# Editing a nanobody against a helix-turn-helix regulator

The target is a helix-turn-helix transcriptional regulator from Bacillota, or possibly one domain of it. The site considered here spans helices and adjoining loops, with a mixture of hydrophobic, polar and charged side chains.

Target sequence: MLHSCFPERLKSLRQEKNMLQQDLAEHLKVSKSTISGWEVGRNQPNYDTLIELSIFFGVSVDYLIGRRNY

The binder is a 126-residue nanobody whose three variable loops, CDR1, CDR2 and CDR3, face this site.

Starting sequence: QVQLQESGGGLVQAGGSLRLSCAASGGTKFIFAMAWFRQAPGKAREFAAGITGNGAITDYEDSVKGRFTISRDNAKNTMYLQMNSLKPEDTAVYYCAARVVARLEGLFEEDKMNYWGKGTQVTVSS

This is the structural model for those sequences.
């Protein structure tokens, strides 16, 4: 499920907050290239980062990885 | 820039209750976590209670567990601390703090907080 949904859902959530990839990278203390790799499906975040993203965007981890539509 | 304003402090008798509020304004959609710290006279400031922006993770200092409850109202961008069964040793200035760095490492550590309120005095008389 991560492979099919996460890149698109992450990009949409970031854009809804009017954030550049660099802005999100600064909040998570990762590189911009890390964000870009996640958003094109080249790489995957670790478990802690999924939890951090879920808290930051106010969505479930299940939403991020495609198990839920909310 | 996040701005934090505490309210709800005051004088209360031992065994009583108070509800502290912390209203956040500014870049509130970027708040990752919020916490209450307290500083008793002549002591270092210490963690009392913390909550993530989505409310999923809460934590409490051992001496307040079961007596204090932290919560958030996301519609109002306000954090609350319900303090029950108050004791004279709870007397302190209570500070609201907020973290915008989205990392779980050191989640509620004092030095990881990015913004601070000015504090509100709580005095518990015997």
């Amino acid at each position: 499920m991560l492979h099919s949904c996460f890149p698109e859902r992450l990009k949409s959530l970031r854009q809804e907050k009017n954030m550049l990839q660099q802005d999100l990278a600064e909040h998570l203390k990762v590189s911009k290239s890390t964000i870009s790799g996640w958003e094109v499906g080249r790489n995957q975040p670790n478990y802690d980062t999924l939890i951090e993203l879920s808290i930051f965007f106010g969505v479930s981890v299940d939403y991020l990885i495609g198990r839920r539509n909310y | 820039q996040v701005q934090l304003q505490e309210s709800g402090g005051g004088l209360v008798q031992a065994g009583g209750s108070l509800r502290l509020s912390c209203a956040a304004s500014g870049g509130t959609k970027f708040i990752f976590a919020m916490a209450w710290f307290r500083q008793a006279p002549g002591k270092a400031r210490e963690f009392a209670a913390g909550i993530t922006g989505n409310g999923a993770i809460t934590d409490y200092e051992d001496s307040v567990k079961g007596r204090f409850t932290i919560s958030r109202d996301n519609a109002k961008n306000t954090m609350y601390l319900q303090m029950n069964s108050l004791k004279p040793e709870d007397t302190a200035v209570y500070y609201c703090a907020a973290r915008v760095v989205a990392r779980l490492e050191g989640l509620f550590e004092e030095d990881k907080m990015n913004y601070w309120g000015k504090g509100t005095q709580v005095t518990v008389s015997s």

All structures and binding effects described here are computed predictions, not laboratory measurements. Numbering is sequential along each chain and follows no antibody scheme. Each candidate is made by editing the incumbent, the best nanobody so far, and is compared with it. Edits carry forward only when a candidate becomes the incumbent.

## CDR1 and CDR3 side chains

What does F30S do in CDR1?

Prediction: The candidate is a far poorer predicted binder. Binder F30 rests against target M19, H27 and F56, whereas with serine the nanobody cannot be placed reliably. A small polar side chain probably cannot replace the ring's broad nonpolar surface.

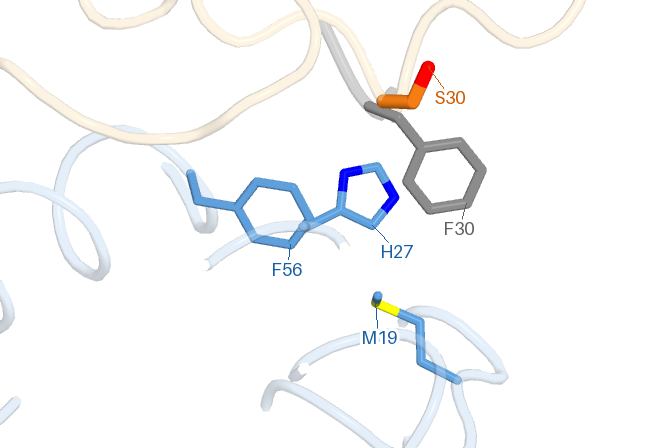
F30S overlaid on the incumbent's pose near target M19, H27 and F56, with the old side chain gray, the new one orange and target residues blue. Each close-up shows one of several predicted models, with close polar atoms joined by dashes; only those that persist from model to model count as bonds in the text.

How does R103K, in CDR3, compare?

Prediction: Predicted binding is about the same, so the edit is not kept. Like arginine, lysine touches target L28 and forms a salt bridge with target E52, and it also reaches target K29. Either positive side chain seems to serve in this setting.

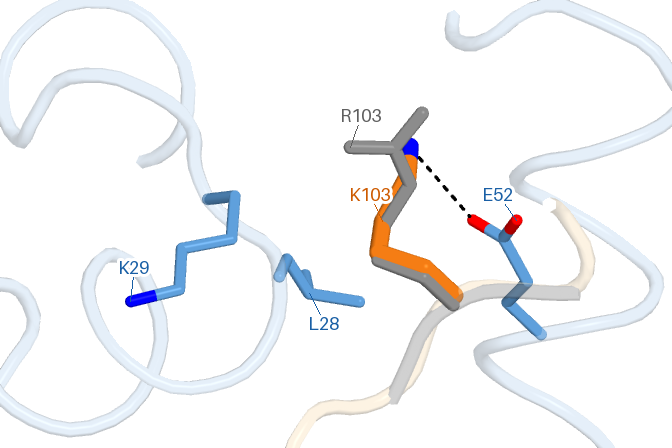
R103K beside target L28, K29 and E52.

And R103Q at the same position?

Prediction: Glutamine makes a poorer predicted binder. It lies against target K29 but gives up arginine's contacts with target L28 and E52, including the salt bridge. Losing a positive charge near the glutamate is a plausible cause.

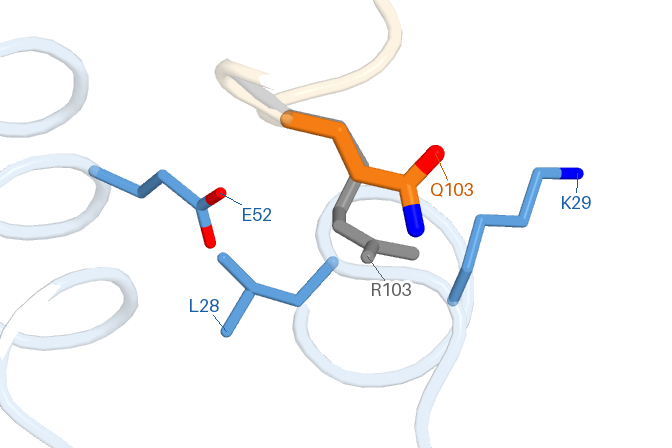
R103Q with target L28, K29 and E52.

## Around target E52 and I55

What follows from N54R in CDR2?

Prediction: The result is a much poorer predicted binder. Binder N54 sits against target I55, and the arginine version has no dependable bound arrangement. A long, charged side chain may be hard to accommodate beside this hydrophobic surface.

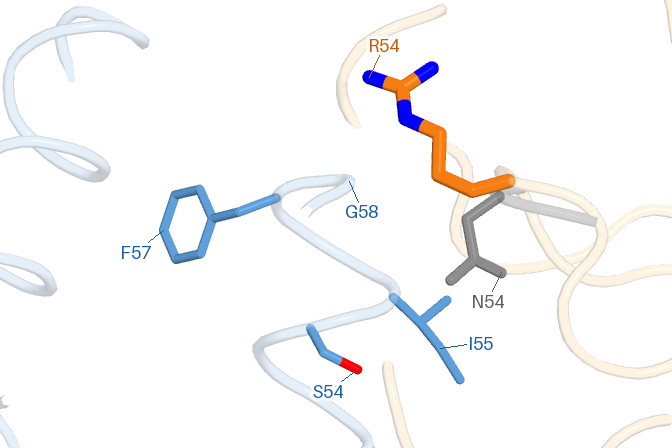
N54R superimposed on the incumbent's pose, near target S54, I55, F57 and G58.

What if F32P in CDR1 is combined with T52A in CDR2?

Prediction: Together they give a far poorer predicted binder. In the incumbent, F32 covers target E52, I55 and F56, while binder T52 meets target I55. The candidate's placement is uncertain. Both edits remove side-chain surface, and proline also constrains the backbone, but their effects cannot be separated.

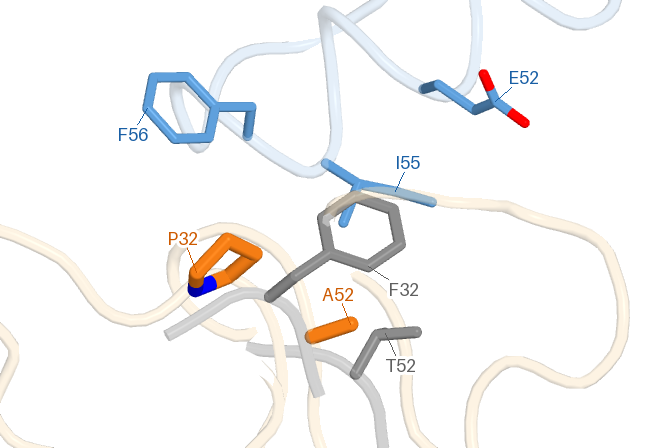
F32P and T52A with target E52, I55 and F56.

How does F32P fare with V100T in CDR3?

Prediction: This too is a far poorer predicted binder, with no reliable placement. Binder V100 hydrogen-bonds to target H27 through its backbone, which threonine could in principle also do. Suspicion falls on the shared F32P edit and its lost aromatic ring, although it is never tested alone.

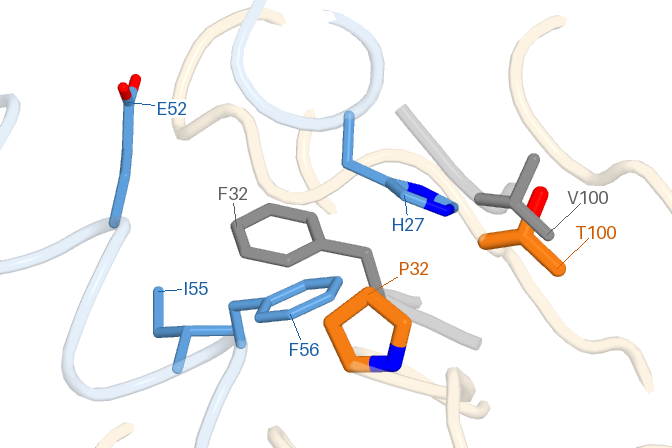
F32P and V100T with target H27, E52, I55 and F56.

What comes of T52V and I57V, both in CDR2?

Prediction: The pair yields a poorer predicted binder. Binder position 52 still meets target I55, but position 57 loses its glancing contact with that residue. In CDR1, binder K29 loses its backbone hydrogen bond to target K17, and binder F30 leaves target M19 and H27. These small edits may shift how the whole nanobody sits.

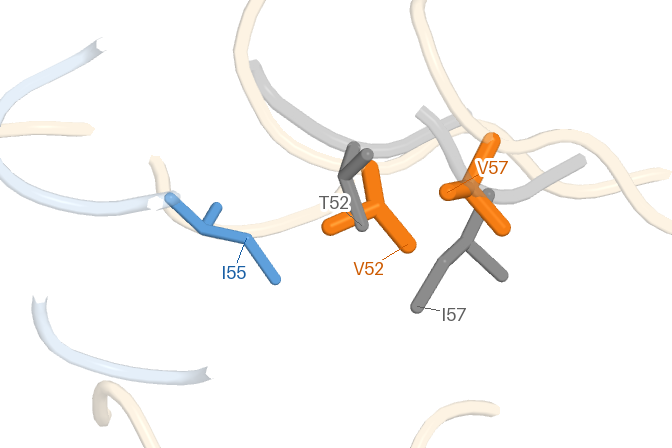
T52V and I57V beside target I55.

What is the effect of L104F in CDR3?

Prediction: Phenylalanine makes a much poorer predicted binder. Binder L104 fits against target I51 and E52, with a backbone hydrogen bond to the latter. After the edit no convincing complex emerges, perhaps because the larger, rigid ring does not fit where leucine does.

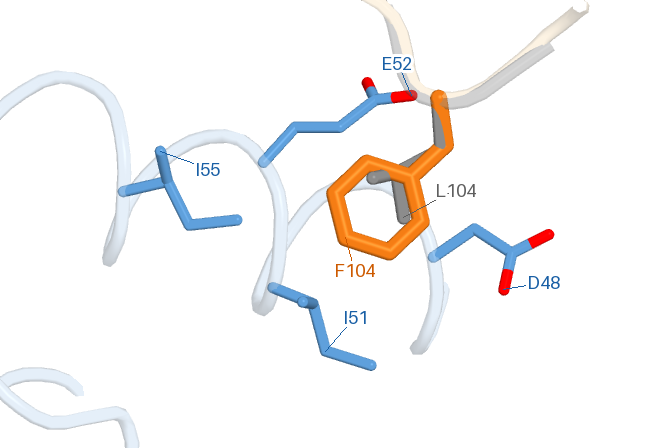
L104F near target D48, I51, E52 and I55.

## The surface around target H27 and F56

What happens with A102I in CDR3?

Prediction: This is a far better predicted binder and becomes the incumbent. Position 102 keeps its backbone-to-backbone hydrogen bond with target H27. Where alanine rests only against target F56, isoleucine also reaches target H27, L28 and E52, probably filling space between the helices that a methyl group leaves open.

Other contacts adjust. Binder K29 gains a hydrogen bond to the backbone of target N18, and binder V100 settles against target H27. Binder F30 trades target F56 for D23, while binder F32 loses target E52.

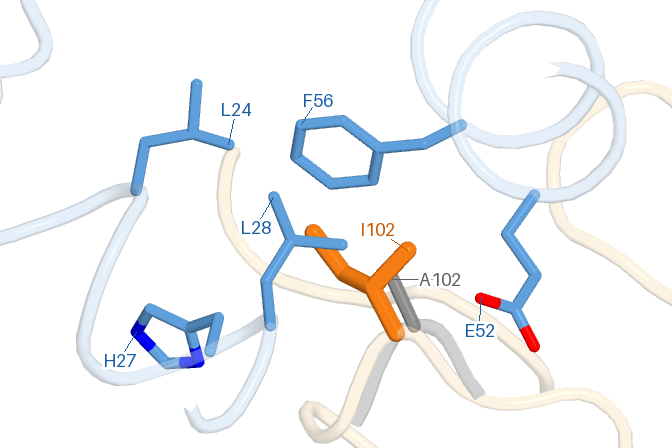
A102I among target L24, H27, L28, E52 and F56.

How does the incumbent respond to I31E in CDR1?

Prediction: A far poorer predicted binder results. Binder I31 only grazes target F56, yet glutamate leaves the binding arrangement unresolved. That slight contact does not explain so large an effect. Burying a charge or disturbing the loop might.

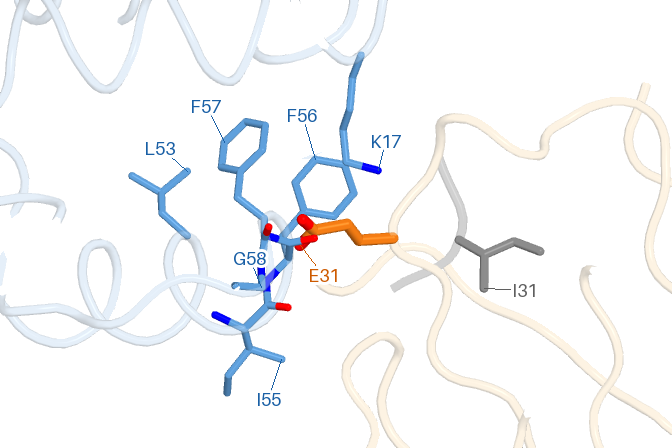
I31E overlaid on the incumbent's pose, near target K17, I55, F56 and F57.

What about T52M in CDR2 together with V100N in CDR3?

Prediction: The candidate is a poorer predicted binder. Methionine still touches target I55, and asparagine retains both the packing and the backbone hydrogen bond with target H27. The contacts offer no explanation, and neither edit can be singled out.

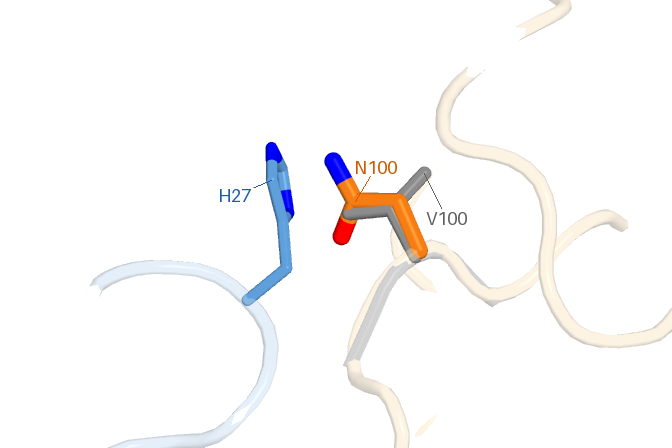
V100N beside target H27.

Where do F30S in CDR1 and V101H in CDR3 lead?

Prediction: They produce a much poorer predicted binder. Serine keeps target H27 but loses target M19 and D23, and binder K29 no longer bonds to target N18. Histidine adds target H27 to valine's contact with target K29. The earlier result for F30S alone suggests that the missing ring matters, though V101H may contribute.

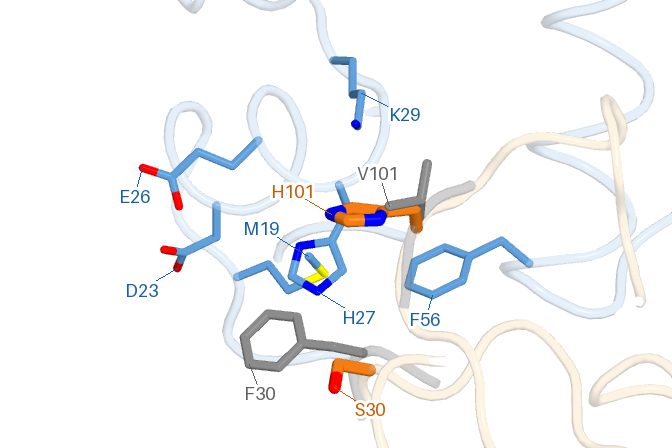
F30S and V101H near target M19, D23, H27 and K29.

What does R103K do now that its CDR3 neighbor is I102?

Prediction: Here it gives a better predicted binder and is carried forward. Arginine's salt bridge to target E52 gives way to a hydrogen bond from lysine to the backbone of target L28. The same edit made little difference before A102I, so isoleucine may position the loop in a way that suits the shorter lysine.

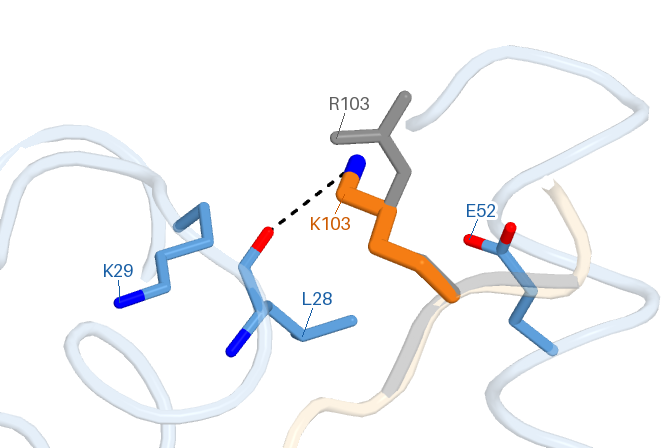
R103K near target L28, K29 and E52.

How does V100E in CDR3 turn out?

Prediction: With glutamate, the nanobody is a far poorer predicted binder. Position 100 still touches target H27 but loses its backbone hydrogen bond to it. The bond from the backbone of binder K29 to target K17 also disappears. Replacing compact valine with a longer, charged side chain may pull both loops out of alignment.

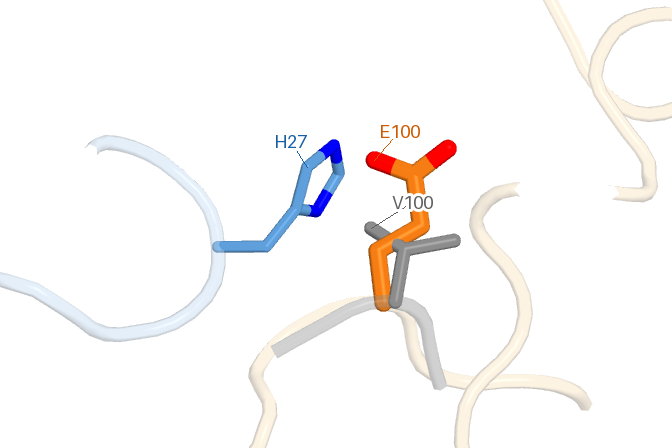
V100E beside target H27.

## CDR2 and the neighboring loops

What changes with G53V in CDR2?

Prediction: The candidate is about as good a predicted binder as the incumbent, which stays. Glycine has no persistent target contact, while valine meets target I55 and F56. Binder K29 also gains a hydrogen bond to the backbone of target K17, and binder F32 regains target E52. These extra contacts bring no clear benefit.

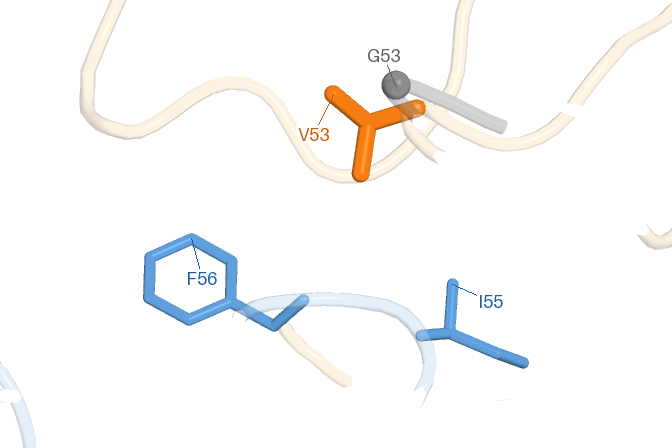
G53V with target I55 and F56.

What does V101W bring to CDR3?

Prediction: Tryptophan gives a poorer predicted binder. It keeps valine's contact with target K29 and adds target H27, so lost contacts do not account for the result. The bulky ring may be awkward to fit in this part of the loop.

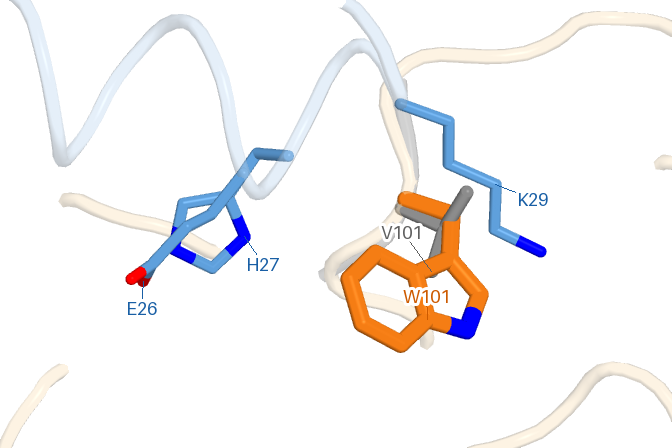
V101W near target E26, H27 and K29.

How do F32Y in CDR1 and T52L in CDR2 fare together?

Prediction: They make a far poorer predicted binder. Tyrosine stays against target I55 and F56 and adds a hydrogen bond to the backbone of target E52, while leucine keeps target I55. However, binder K29 loses its backbone bond to target K17. Either enlarged side chain could be nudging the nanobody out of position.

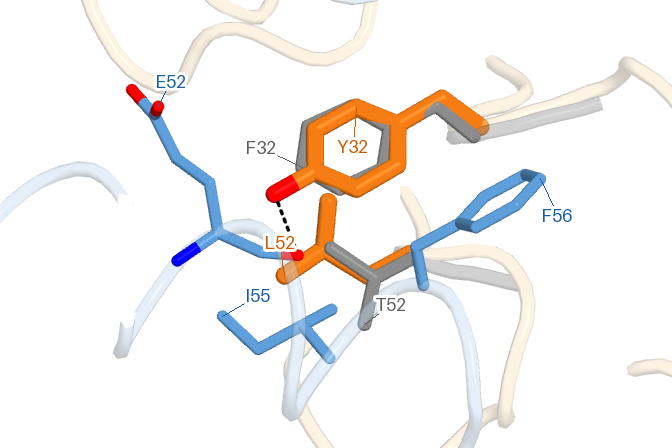
F32Y and T52L with target E52, I55 and F56.

What if G53V is paired with N54F in CDR2?

Prediction: The combination is a better predicted binder, and both edits are kept. Valine gives position 53 a contact with target F56. At position 54, asparagine touches target I55 and G58, whereas phenylalanine lies against target F56, F57 and G58. Since G53V alone changes little, the gain points to N54F, by itself or in cooperation with valine. Its ring plausibly suits this aromatic patch.

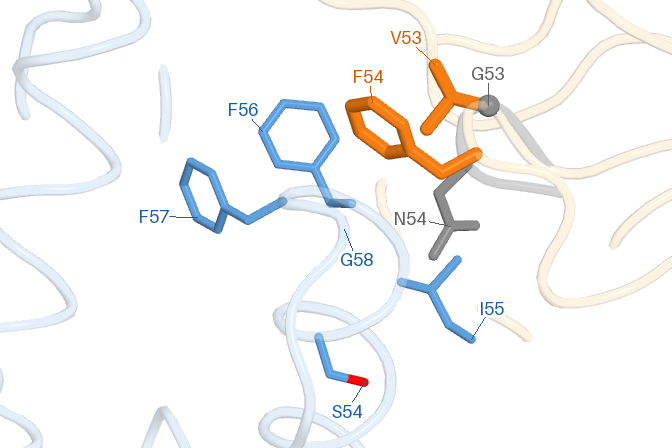
N54F and G53V near target I55, F56, F57 and G58.

What results from V53L in CDR2 with I102N in CDR3?

Prediction: This candidate is a much poorer predicted binder and cannot be positioned with confidence. In the incumbent, V53 touches target F56, and binder I102 nestles among target H27, L28, E52 and F56. Polar asparagine probably suits that hollow badly, although the larger leucine may share responsibility.

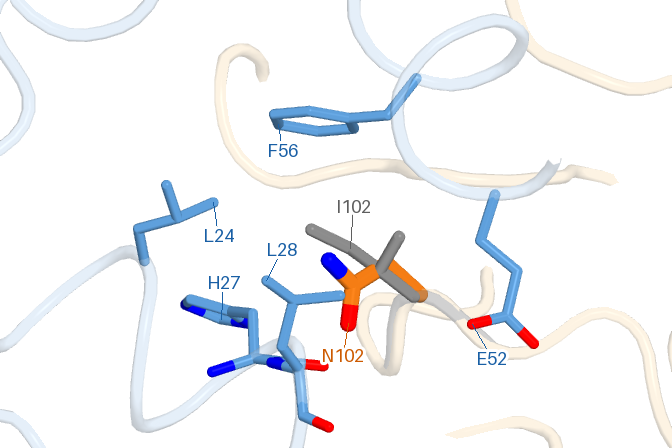
I102N superimposed on the incumbent's pose, among target L24, H27, L28, E52 and F56.

## The whole interface

The best design overall carries G53V, N54F, A102I and R103K. It is a far better predicted binder than the starting nanobody, and its interface is modelled with confidence.

Final sequence: QVQLQESGGGLVQAGGSLRLSCAASGGTKFIFAMAWFRQAPGKAREFAAGITVFGAITDYEDSVKGRFTISRDNAKNTMYLQMNSLKPEDTAVYYCAARVVIKLEGLFEEDKMNYWGKGTQVTVSS

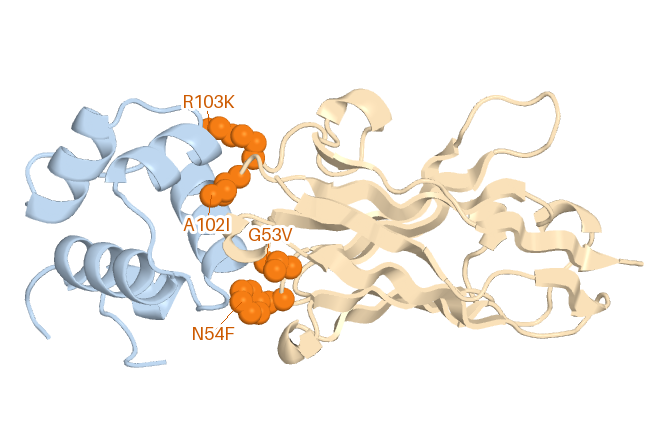
The final complex, with the target pale blue, the binder pale orange and side chains that differ from the start as orange spheres.

The predictions favor well-fitted hydrophobic side chains across the target surface from M19, H27 and L28 to I55, F56 and F57. On the binder, the clearest cases are isoleucine at 102, phenylalanine at 30 and leucine at 104. Phenylalanine at 54, alongside valine at 53, extends this coverage. Keeping binder F32 and T52 is also favored, though that evidence comes only from paired edits.

The favored polar contacts mostly involve backbone atoms: binder V100 and I102 bond to target H27, and binder K29 to target K17 and N18. Binder position 103 does best with a positive side chain, preferably lysine once I102 is present.

The predictions disfavor removing the ring at binder position 30, placing glutamate at 31 or 100, arginine at 54 or glutamine at 103, and adding large rings at 101 or 104. Proline at 32 and asparagine at 102 are suspect as well. Added contacts alone do not ensure better predicted binding, especially when existing backbone hydrogen bonds are lost.